# Substitutions in a minibinder against Wohlfahrtiimonas Skp

The binder covers a helical surface of the chaperone Skp from Wohlfahrtiimonas, where aromatic and aliphatic side chains lie among charged and polar ones. All structures and binding effects here are model predictions, and experiments could show otherwise.

Target sequence: MLKAILLISCNLAFNAATAQSLKVGVVDMPRLVEEYSQIKGVQKSLQDEFAQKDEMLRNLSLEMKNSQDSIVTSALDDSERKENERSLLNLEREYARLASEFRQDYNLRRNEELYKMHKEITDTILEYAEDNQYDLIMESGMIFSADRLQVTDSILNKLREKLEK

Starting minibinder, 69 residues: MKLLTLEELREILEEKAKGSSFFGFVDAFFDLEDDYFDFASKNDPSDGVSEDEFDRLFDEMEEDYFLNN

Predicted structure:
């Protein structure tokens, strides 16, 4: 009898201790990355960075088309035709080199910007959690979370404030 | 997203290929590649389009929309 009463009292105390609320937050990481990218103007910045190469590729494509049309439509002698065909081949090689370089450079720059944004967002989430005494902030692995747990907008506001400094 | 065929991936990119600069097409291509292969890695990547097949799609669309005028 006495041991059973003690075990019940211990279970009640244990259950009361485990009933203490945890402060849990949830973030929508894809939304954070997308909206932070828009706030930073990452796409516009990359577009401006690559604008000259983009124009160079467009101009090369037009030059190649004009050269091909000239070869097909002109009454050229064999020497002139061979010279024009060699020039077109050089244009095609230059276009291919620049397009490949563009693709590789863009991929590198894009991945650098994504990495920087993920780090800035993650650091901001950690600061927010510490400042507001969160026990856990989750980004994935949930089938369901209540809307009151969502802190995505709070993180976005903190990211905006950091950019204004 | 679901495991899409090459034709479905081409259709997604086609608006950018027709209406954009080379920058716009390349930007859309890498965005789609990241999303597709992230999804595929979580859902058994052997069932989907390979990276080599996706790269060939880029080369075909570049030829069709940016080299052949």
């Amino acid at each position: 009898m006495l041991k059973a009463i003690l075990l019940i009292s211990c279970n009640l105390a244990f259950n009361a201790a485990t009933a203490q609320s945890l402060k849990v937050g949830v973030v929508d990481m894809p939304r954070l990355v997308e909206e932070y990218s828009q706030i930073k103007g990452v796409q516009k910045s990359l577009q401006d960075e690559f604008a000259q190469k983009d124009e160079m590729l467009r101009n090369l494509s037009l030059e190649m088309k004009n050269s091909q049309d000239s070869i097909v439509t002109s009454a050229l002698d064999d020497s002139e035709r061979k010279e024009n065909e060699r020039s077109l081949l050089n244009l095609e090689r230059e276009y291919a080199r620049l397009a490949s370089e563009f693709r590789q450079d863009y991929n590198l720059r894009r991945n650098e910007e994504l990495y920087k944004m993920h780090k800035e967002i993650t650091d901001t989430i950690l600061e927010y959690a510490e400042d507001n005494q969160y026990d856990l902030i989750m980004e994935s692995g949930m089938i369901f979370s209540a809307d009151r747990l969502q802190v995505t907008d709070s993180i976005l506001n903190k990211l905006r404030e950091k950019l204004e400094k | 997203m679901k495991l899409l065929t090459l034709e479905e991936l081409r259709e997604i990119l086609e608006e950018k290929a027709k209406g954009s600069s080379f920058f716009g097409f390349v930007d859309a291509f890498f965005d789609l590649e990241d999303d597709y292969f992230d999804f595929a890695s979580k859902n058994d990547p052997s069932d989907g389009v390979s990276e080599d097949e996706f790269d060939r799609l880029f080369d075909e669309m570049e030829e069709d929309y940016f080299l052949n005028n």

The target's L46, F50, L57, A99, F102 and Y106 provide nonpolar surface, with D54, R103 and R110 supplying charge and Y95 lying toward one end. The binder meets this face mainly with its second and third helices. Each candidate is compared with the baseline, the best design so far, and every substitution is in the binder.

## F29V

F29, in the second helix, only grazes target R103. If F29V is tested, it should come out far behind the baseline. No reliable bound pose emerges. So light a contact hardly explains the loss, but the ring may support the binder's own packing.

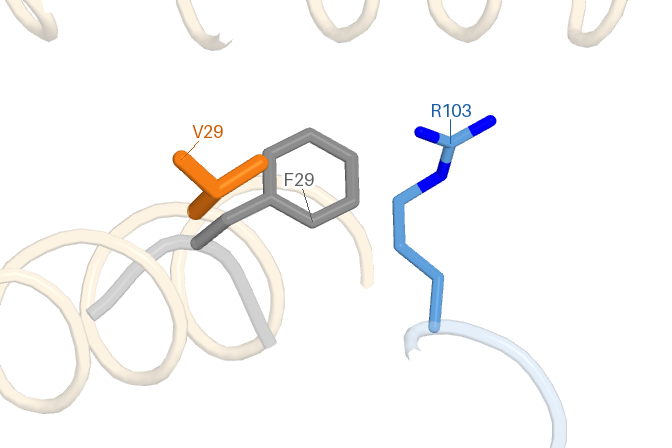
F29V beside target R103, with the old side chain gray, the new one orange and target residues blue. The close-ups each come from a single predicted structure, whose polar contacts are dashed; the discussion ignores those that don't recur across predictions.

## K2R + F22P + D27F

K2 has no lasting target contact. F22 lies against target L57, A99 and F102, with a backbone hydrogen bond to D54, while D27 hydrogen-bonds to target Q43 and Y106. All told, this variant is predicted to bind more weakly.

R2 stays clear, P22 meets target D54, L57 and R58, and F27 rests on target Q43. Proline lacks both the aromatic ring and the backbone NH, making it a plausible but unisolated cause.

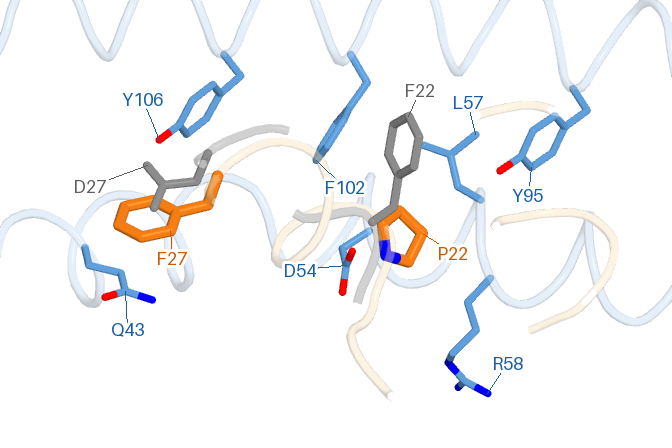
F22P and D27F with target residues including Q43, D54, L57 and Y106.

## F22P + E62A + L67K

Here the F22 ring is replaced along with two third-helix residues: E62, which skims target Y95 and A99, and L67, which rests on Y95. Relative to the baseline, the trio weakens the predicted interaction. The complex has no dependable pose. Proline again falls under suspicion, though the effects cannot be separated.

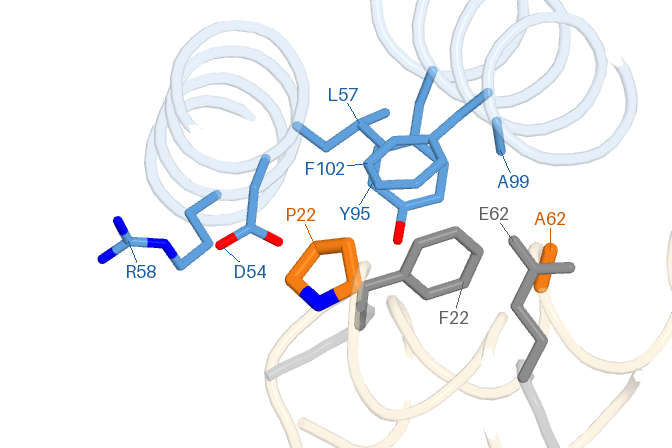
F22P and E62A with target residues including L57, Y95, A99 and F102.

## F30I

F30 lies against target R103, Y106, N107 and R110. F30I should finish far behind the baseline, and it yields no credible pose. Branched isoleucine probably cannot replace a flat ring spread across tyrosine and arginine side chains.

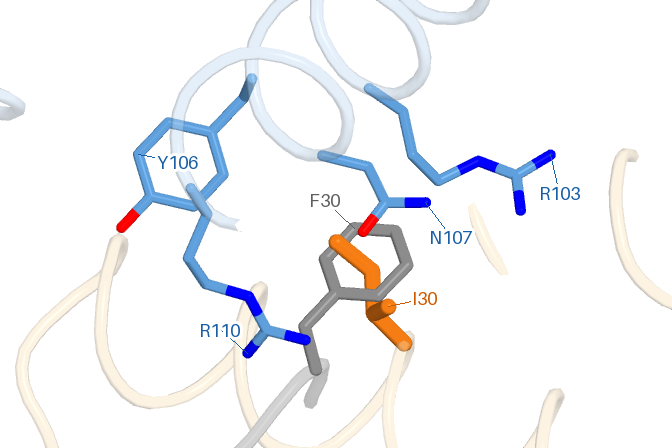
F30I with target R103, Y106, N107 and R110.

## F58R

F58, in the third helix, leans on target R103. The F58R variant is expected to bind much more weakly. Its placement is uncertain, but a positive charge beside the target's arginine is a likely liability.

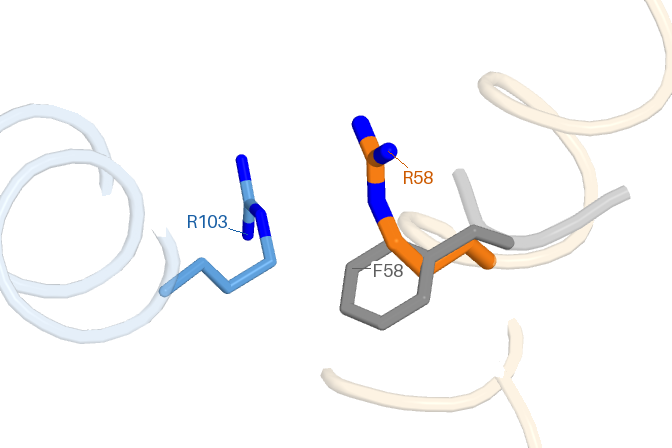
F58R beside target R103.

## D31Y

D31 forms a salt bridge with target R110. D31Y leaves the computed interaction neither stronger nor weaker, and is not kept. The tyrosine lies against R110, so packing may compensate for the lost charge pair.

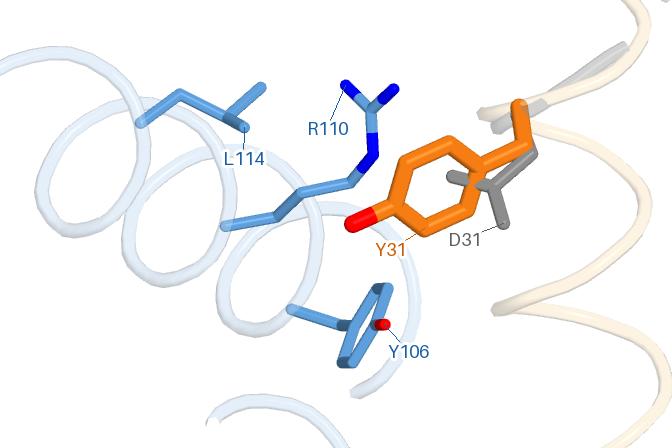
D31Y with target Y106, R110 and L114.

## E14H + D27V + F66A

E14, in the first helix, makes no persistent target contact. D27 hydrogen-bonds to target Q43 and Y106, and the F66 backbone to target S61. In a test, this candidate should come out ahead, and it becomes the baseline.

H14 remains off the interface, V27 packs against target Y106, and A66 keeps its backbone bond while meeting target Y95. Binder D31 and D59 lose their salt bridges. Compact nonpolar side chains may fit better beside these tyrosines, but no single substitution can take the credit.

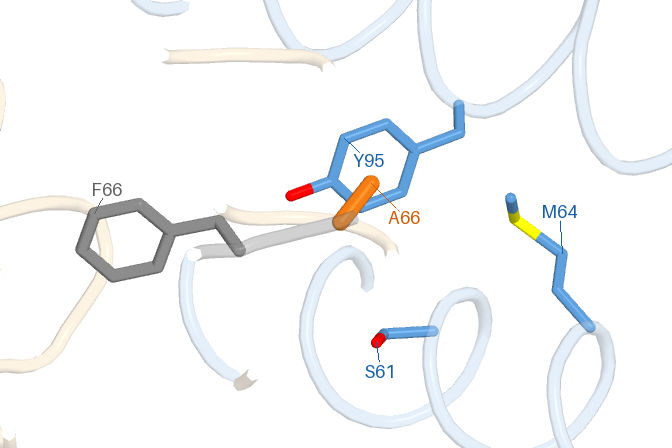
F66A with target S61, M64 and Y95.

## D31F

In the new baseline, D31 has no stable target partner. The D31F variant is predicted to bind more weakly. Phenylalanine finds no partner either, so the contacts leave the decline unexplained.

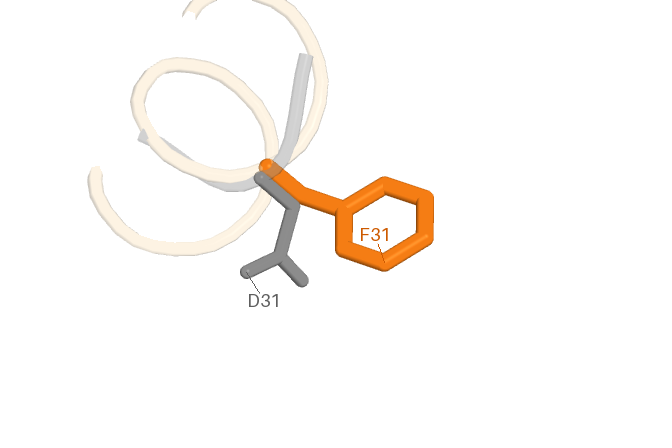
D31F, with no target residue near enough to draw.

## D34L + F58A + N69S

D34 pairs with target R110, F58 leans on target R103, and the terminal N69 brushes target S61 and K65. Together, these substitutions weaken the modelled interaction.

L34 only grazes R110, A58 still meets R103, and S69 remains peripheral. Binder D59 and E62 take over from D55 in pairing with R103. Losing the D34 salt bridge or the F58 ring could each contribute.

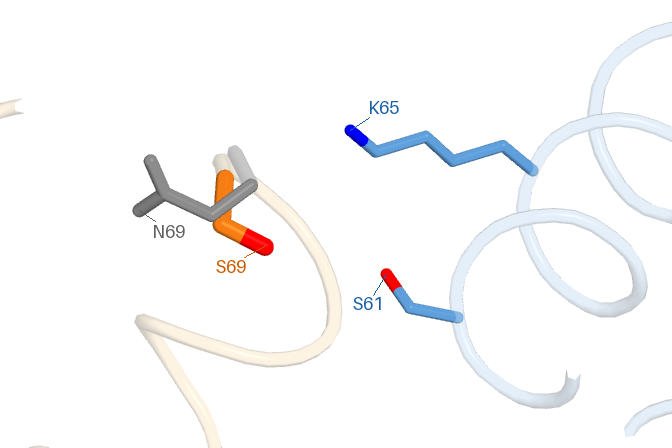
N69S with target S61 and K65.

## S21R

S21, in the loop before the second helix, now only brushes target D54. S21R should fall far behind the baseline. No convincing pose is found, despite the prospect of a charge pair. Arginine may be too bulky where this loop approaches the target.

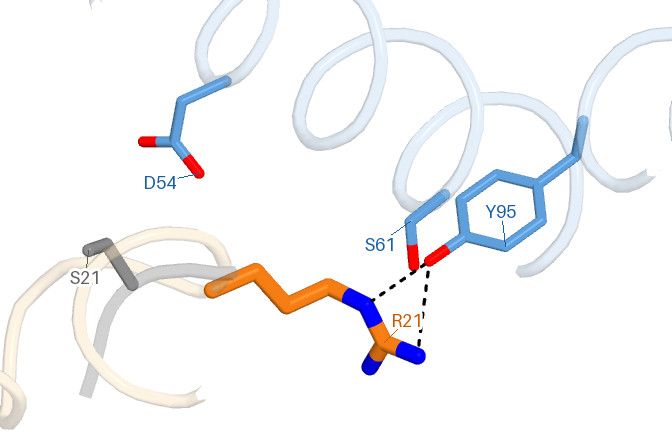
S21R with target D54, S61 and Y95.

## N68I

N68, near the binder's C-terminus, lightly touches target K65. The N68I variant is expected to bind about the same, and the baseline stands. Isoleucine makes no lasting contact, consistent with a position that contributes little.

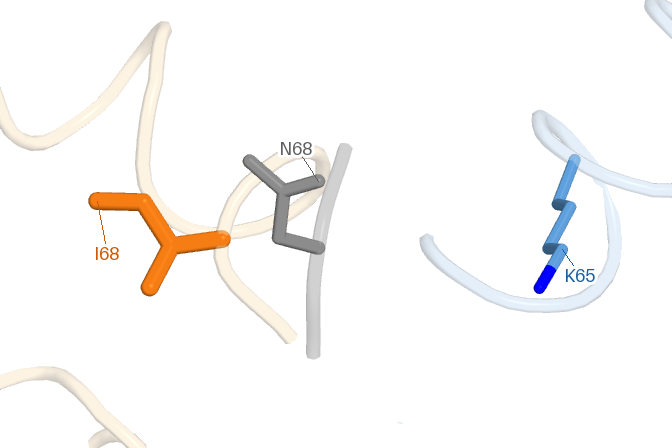
N68I beside target K65.

## F22A + A66Q + N69L

F22 sits against target L57, A99 and F102, A66 meets target S61 and Y95, and N69 skims target S61 and K65. This combination makes the predicted interaction much weaker, with no reliable pose. Removing the F22 ring is the likeliest cause, though the other substitutions may share the blame.

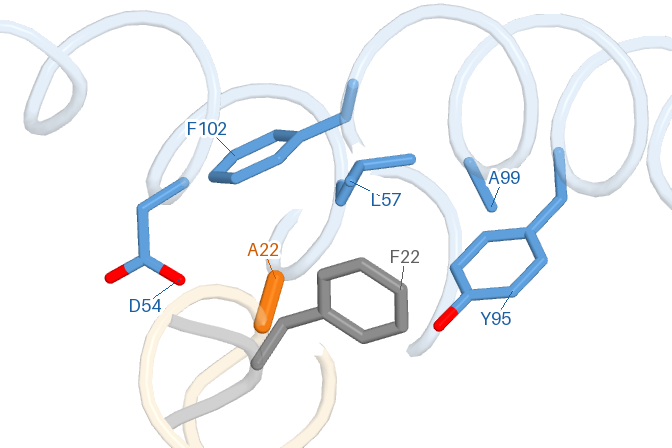
F22A with target D54, L57, Y95, A99 and F102.

## E62A

E62 now rests against target A99. Tested alone, E62A should come out ahead, and it is carried forward.

The A62 backbone hydrogen-bonds to target Y95, and binder D55 gains packing against target R103. A small, uncharged side chain probably lets the helix settle against this nonpolar spot. The earlier loss with F22P + E62A + L67K thus probably arose from the other substitutions.

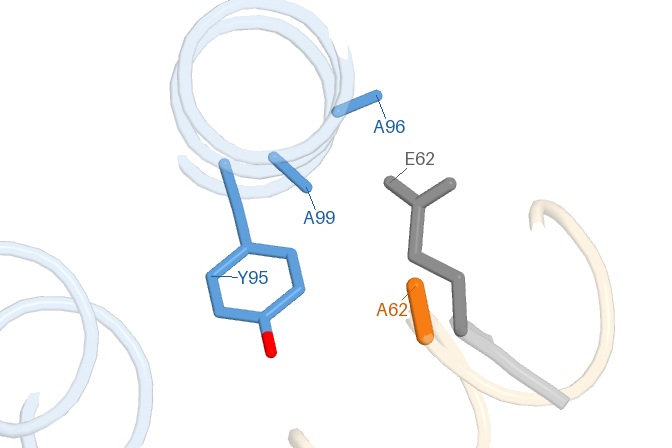
E62A with target Y95, A96 and A99.

## F58W + A62R + N68Q

F58 contacts target R103, A62 bonds to target Y95, and N68 grazes target K65. All told, the variant is computed to bind more weakly.

W58 still meets R103, R62 spreads over target Y95, A96 and A99 without the backbone bond, and Q68 has no steady partner. The added bulk may hold the third helix away, although no substitution is isolated.

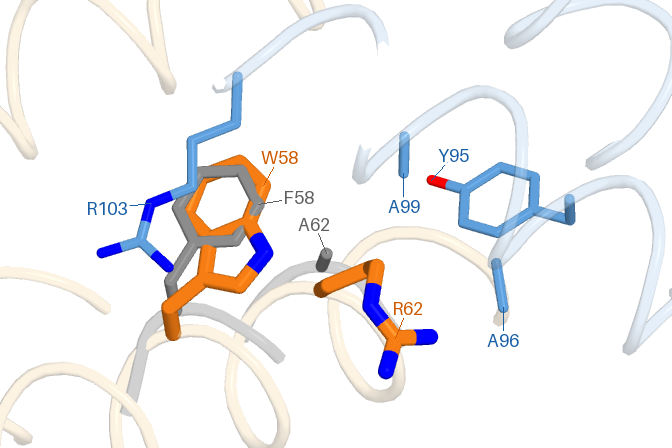
A62R and F58W with target Y95, A96, A99 and R103.

## F23K

F23 nestles among target L46, Q47, F50, F102 and Y106, and its backbone bonds to D54. F23K makes the predicted interaction far weaker, leaving no trustworthy pose. Lysine would put a charge into a largely hydrophobic pocket while removing the ring that fills it.

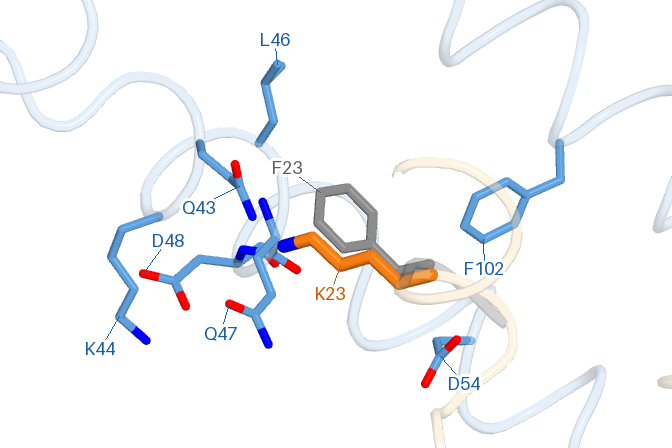
F23K laid onto the earlier design's pose, with target residues including L46, Q47, D54 and F102.

## F25L

F25 is in the second helix but has no sustained target contact. F25L should finish ahead of the baseline, and it is retained.

Leucine also stays off the target. Binder Y65 gains packing on target Y95, while binder A66 loses its bond to target S61. The benefit is presumably indirect, perhaps through the way the binder's helices pack.

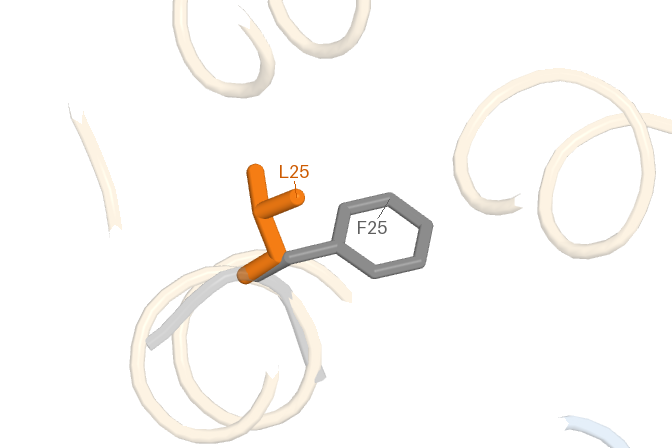
F25L, with no target residue close enough to show.

## F22Y

F22 still occupies the patch formed by target L57, A99 and F102. The F22Y variant is predicted to bind much more weakly.

Tyrosine keeps those contacts and adds a hydrogen bond to the target's A99 backbone, while binder F29 loses its packing on target R103. Burying the hydroxyl may cost more than the bond returns, or it may shift the helix.

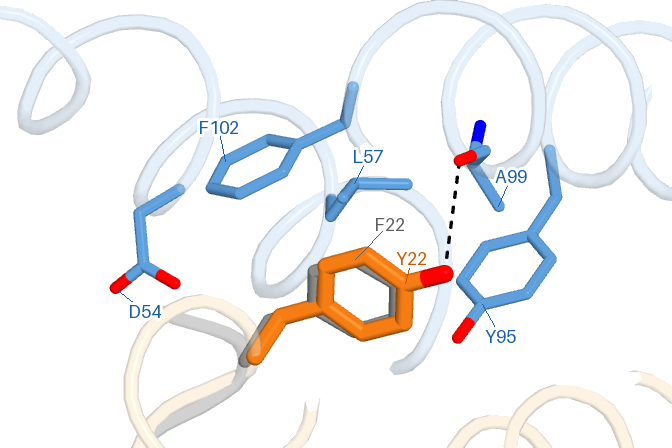
F22Y with target D54, L57, Y95, A99 and F102.

## F29Y

In this baseline, F29 packs against target R103. F29Y leaves the expected interaction essentially unchanged and is not adopted. Tyrosine preserves the packing and adds a hydrogen bond to R103. Alongside the valine result, this suggests that the ring matters and the hydroxyl is optional.

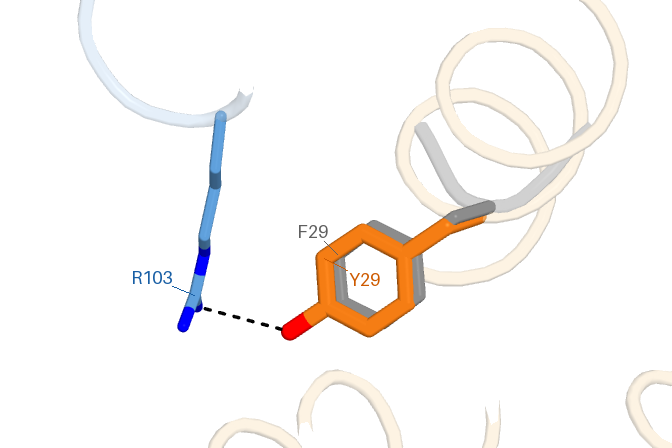
F29Y beside target R103.

## F29Y + V49A + Y65H

F29 lies on target R103, V49 sits in a loop without target contact, and Y65 rests on target Y95. This candidate should come out behind the baseline and is set aside.

Y29 again bonds to R103, A49 stays clear, and H65 only brushes Y95. Since F29Y alone is neutral, the loss probably comes from reduced packing at position 65 or a structural effect of V49A.

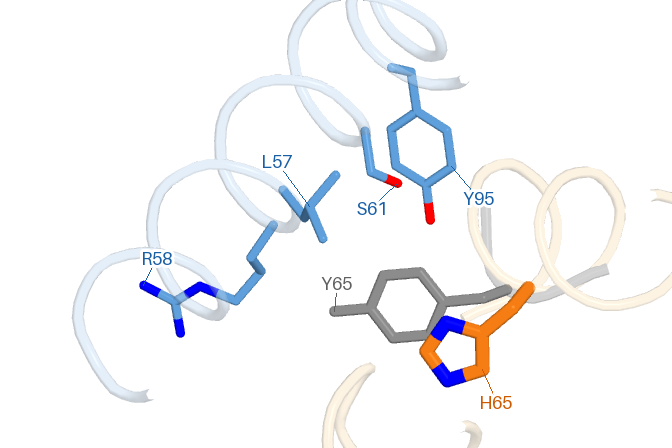
Y65H with target L57, R58, S61 and Y95.

## What this surface favors

The best design carries E14H + F25L + D27V + E62A + F66A. It is predicted to bind far better than the starting design, with a confidently modelled interface.

Final sequence: MKLLTLEELREILHEKAKGSSFFGLVVAFFDLEDDYFDFASKNDPSDGVSEDEFDRLFDEMAEDYALNN

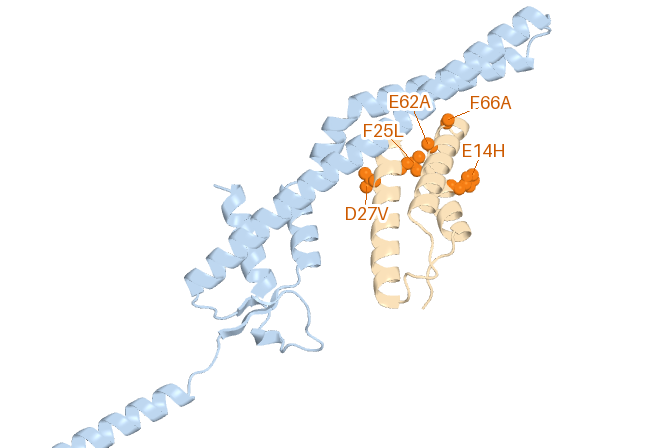
The final complex, with the target pale blue, the binder pale orange and side chains that differ from the start as orange spheres.

The predictions favor phenylalanines on the second helix: F22 against target L57, A99 and F102, F23 in the pocket around target L46, F50 and F102, and F30 across target R103, Y106 and R110. Binder V26 and V27 add nonpolar packing on target Y106. Beside target R103, position 29 accepts phenylalanine or tyrosine, and position 58 fares best as phenylalanine. Binder D34 and D55 retain salt bridges to target R110 and R103, though their individual value is untested.

Around target Y95, the predictions favor a small residue at 62, accompanied in the best design by Y65 and A66. Leucine at 25 helps without touching the target. They disfavor positive charge at 21, 23 or 58, branched aliphatic residues at 29 or 30, and every replacement tried at 22, even one that gains a hydrogen bond.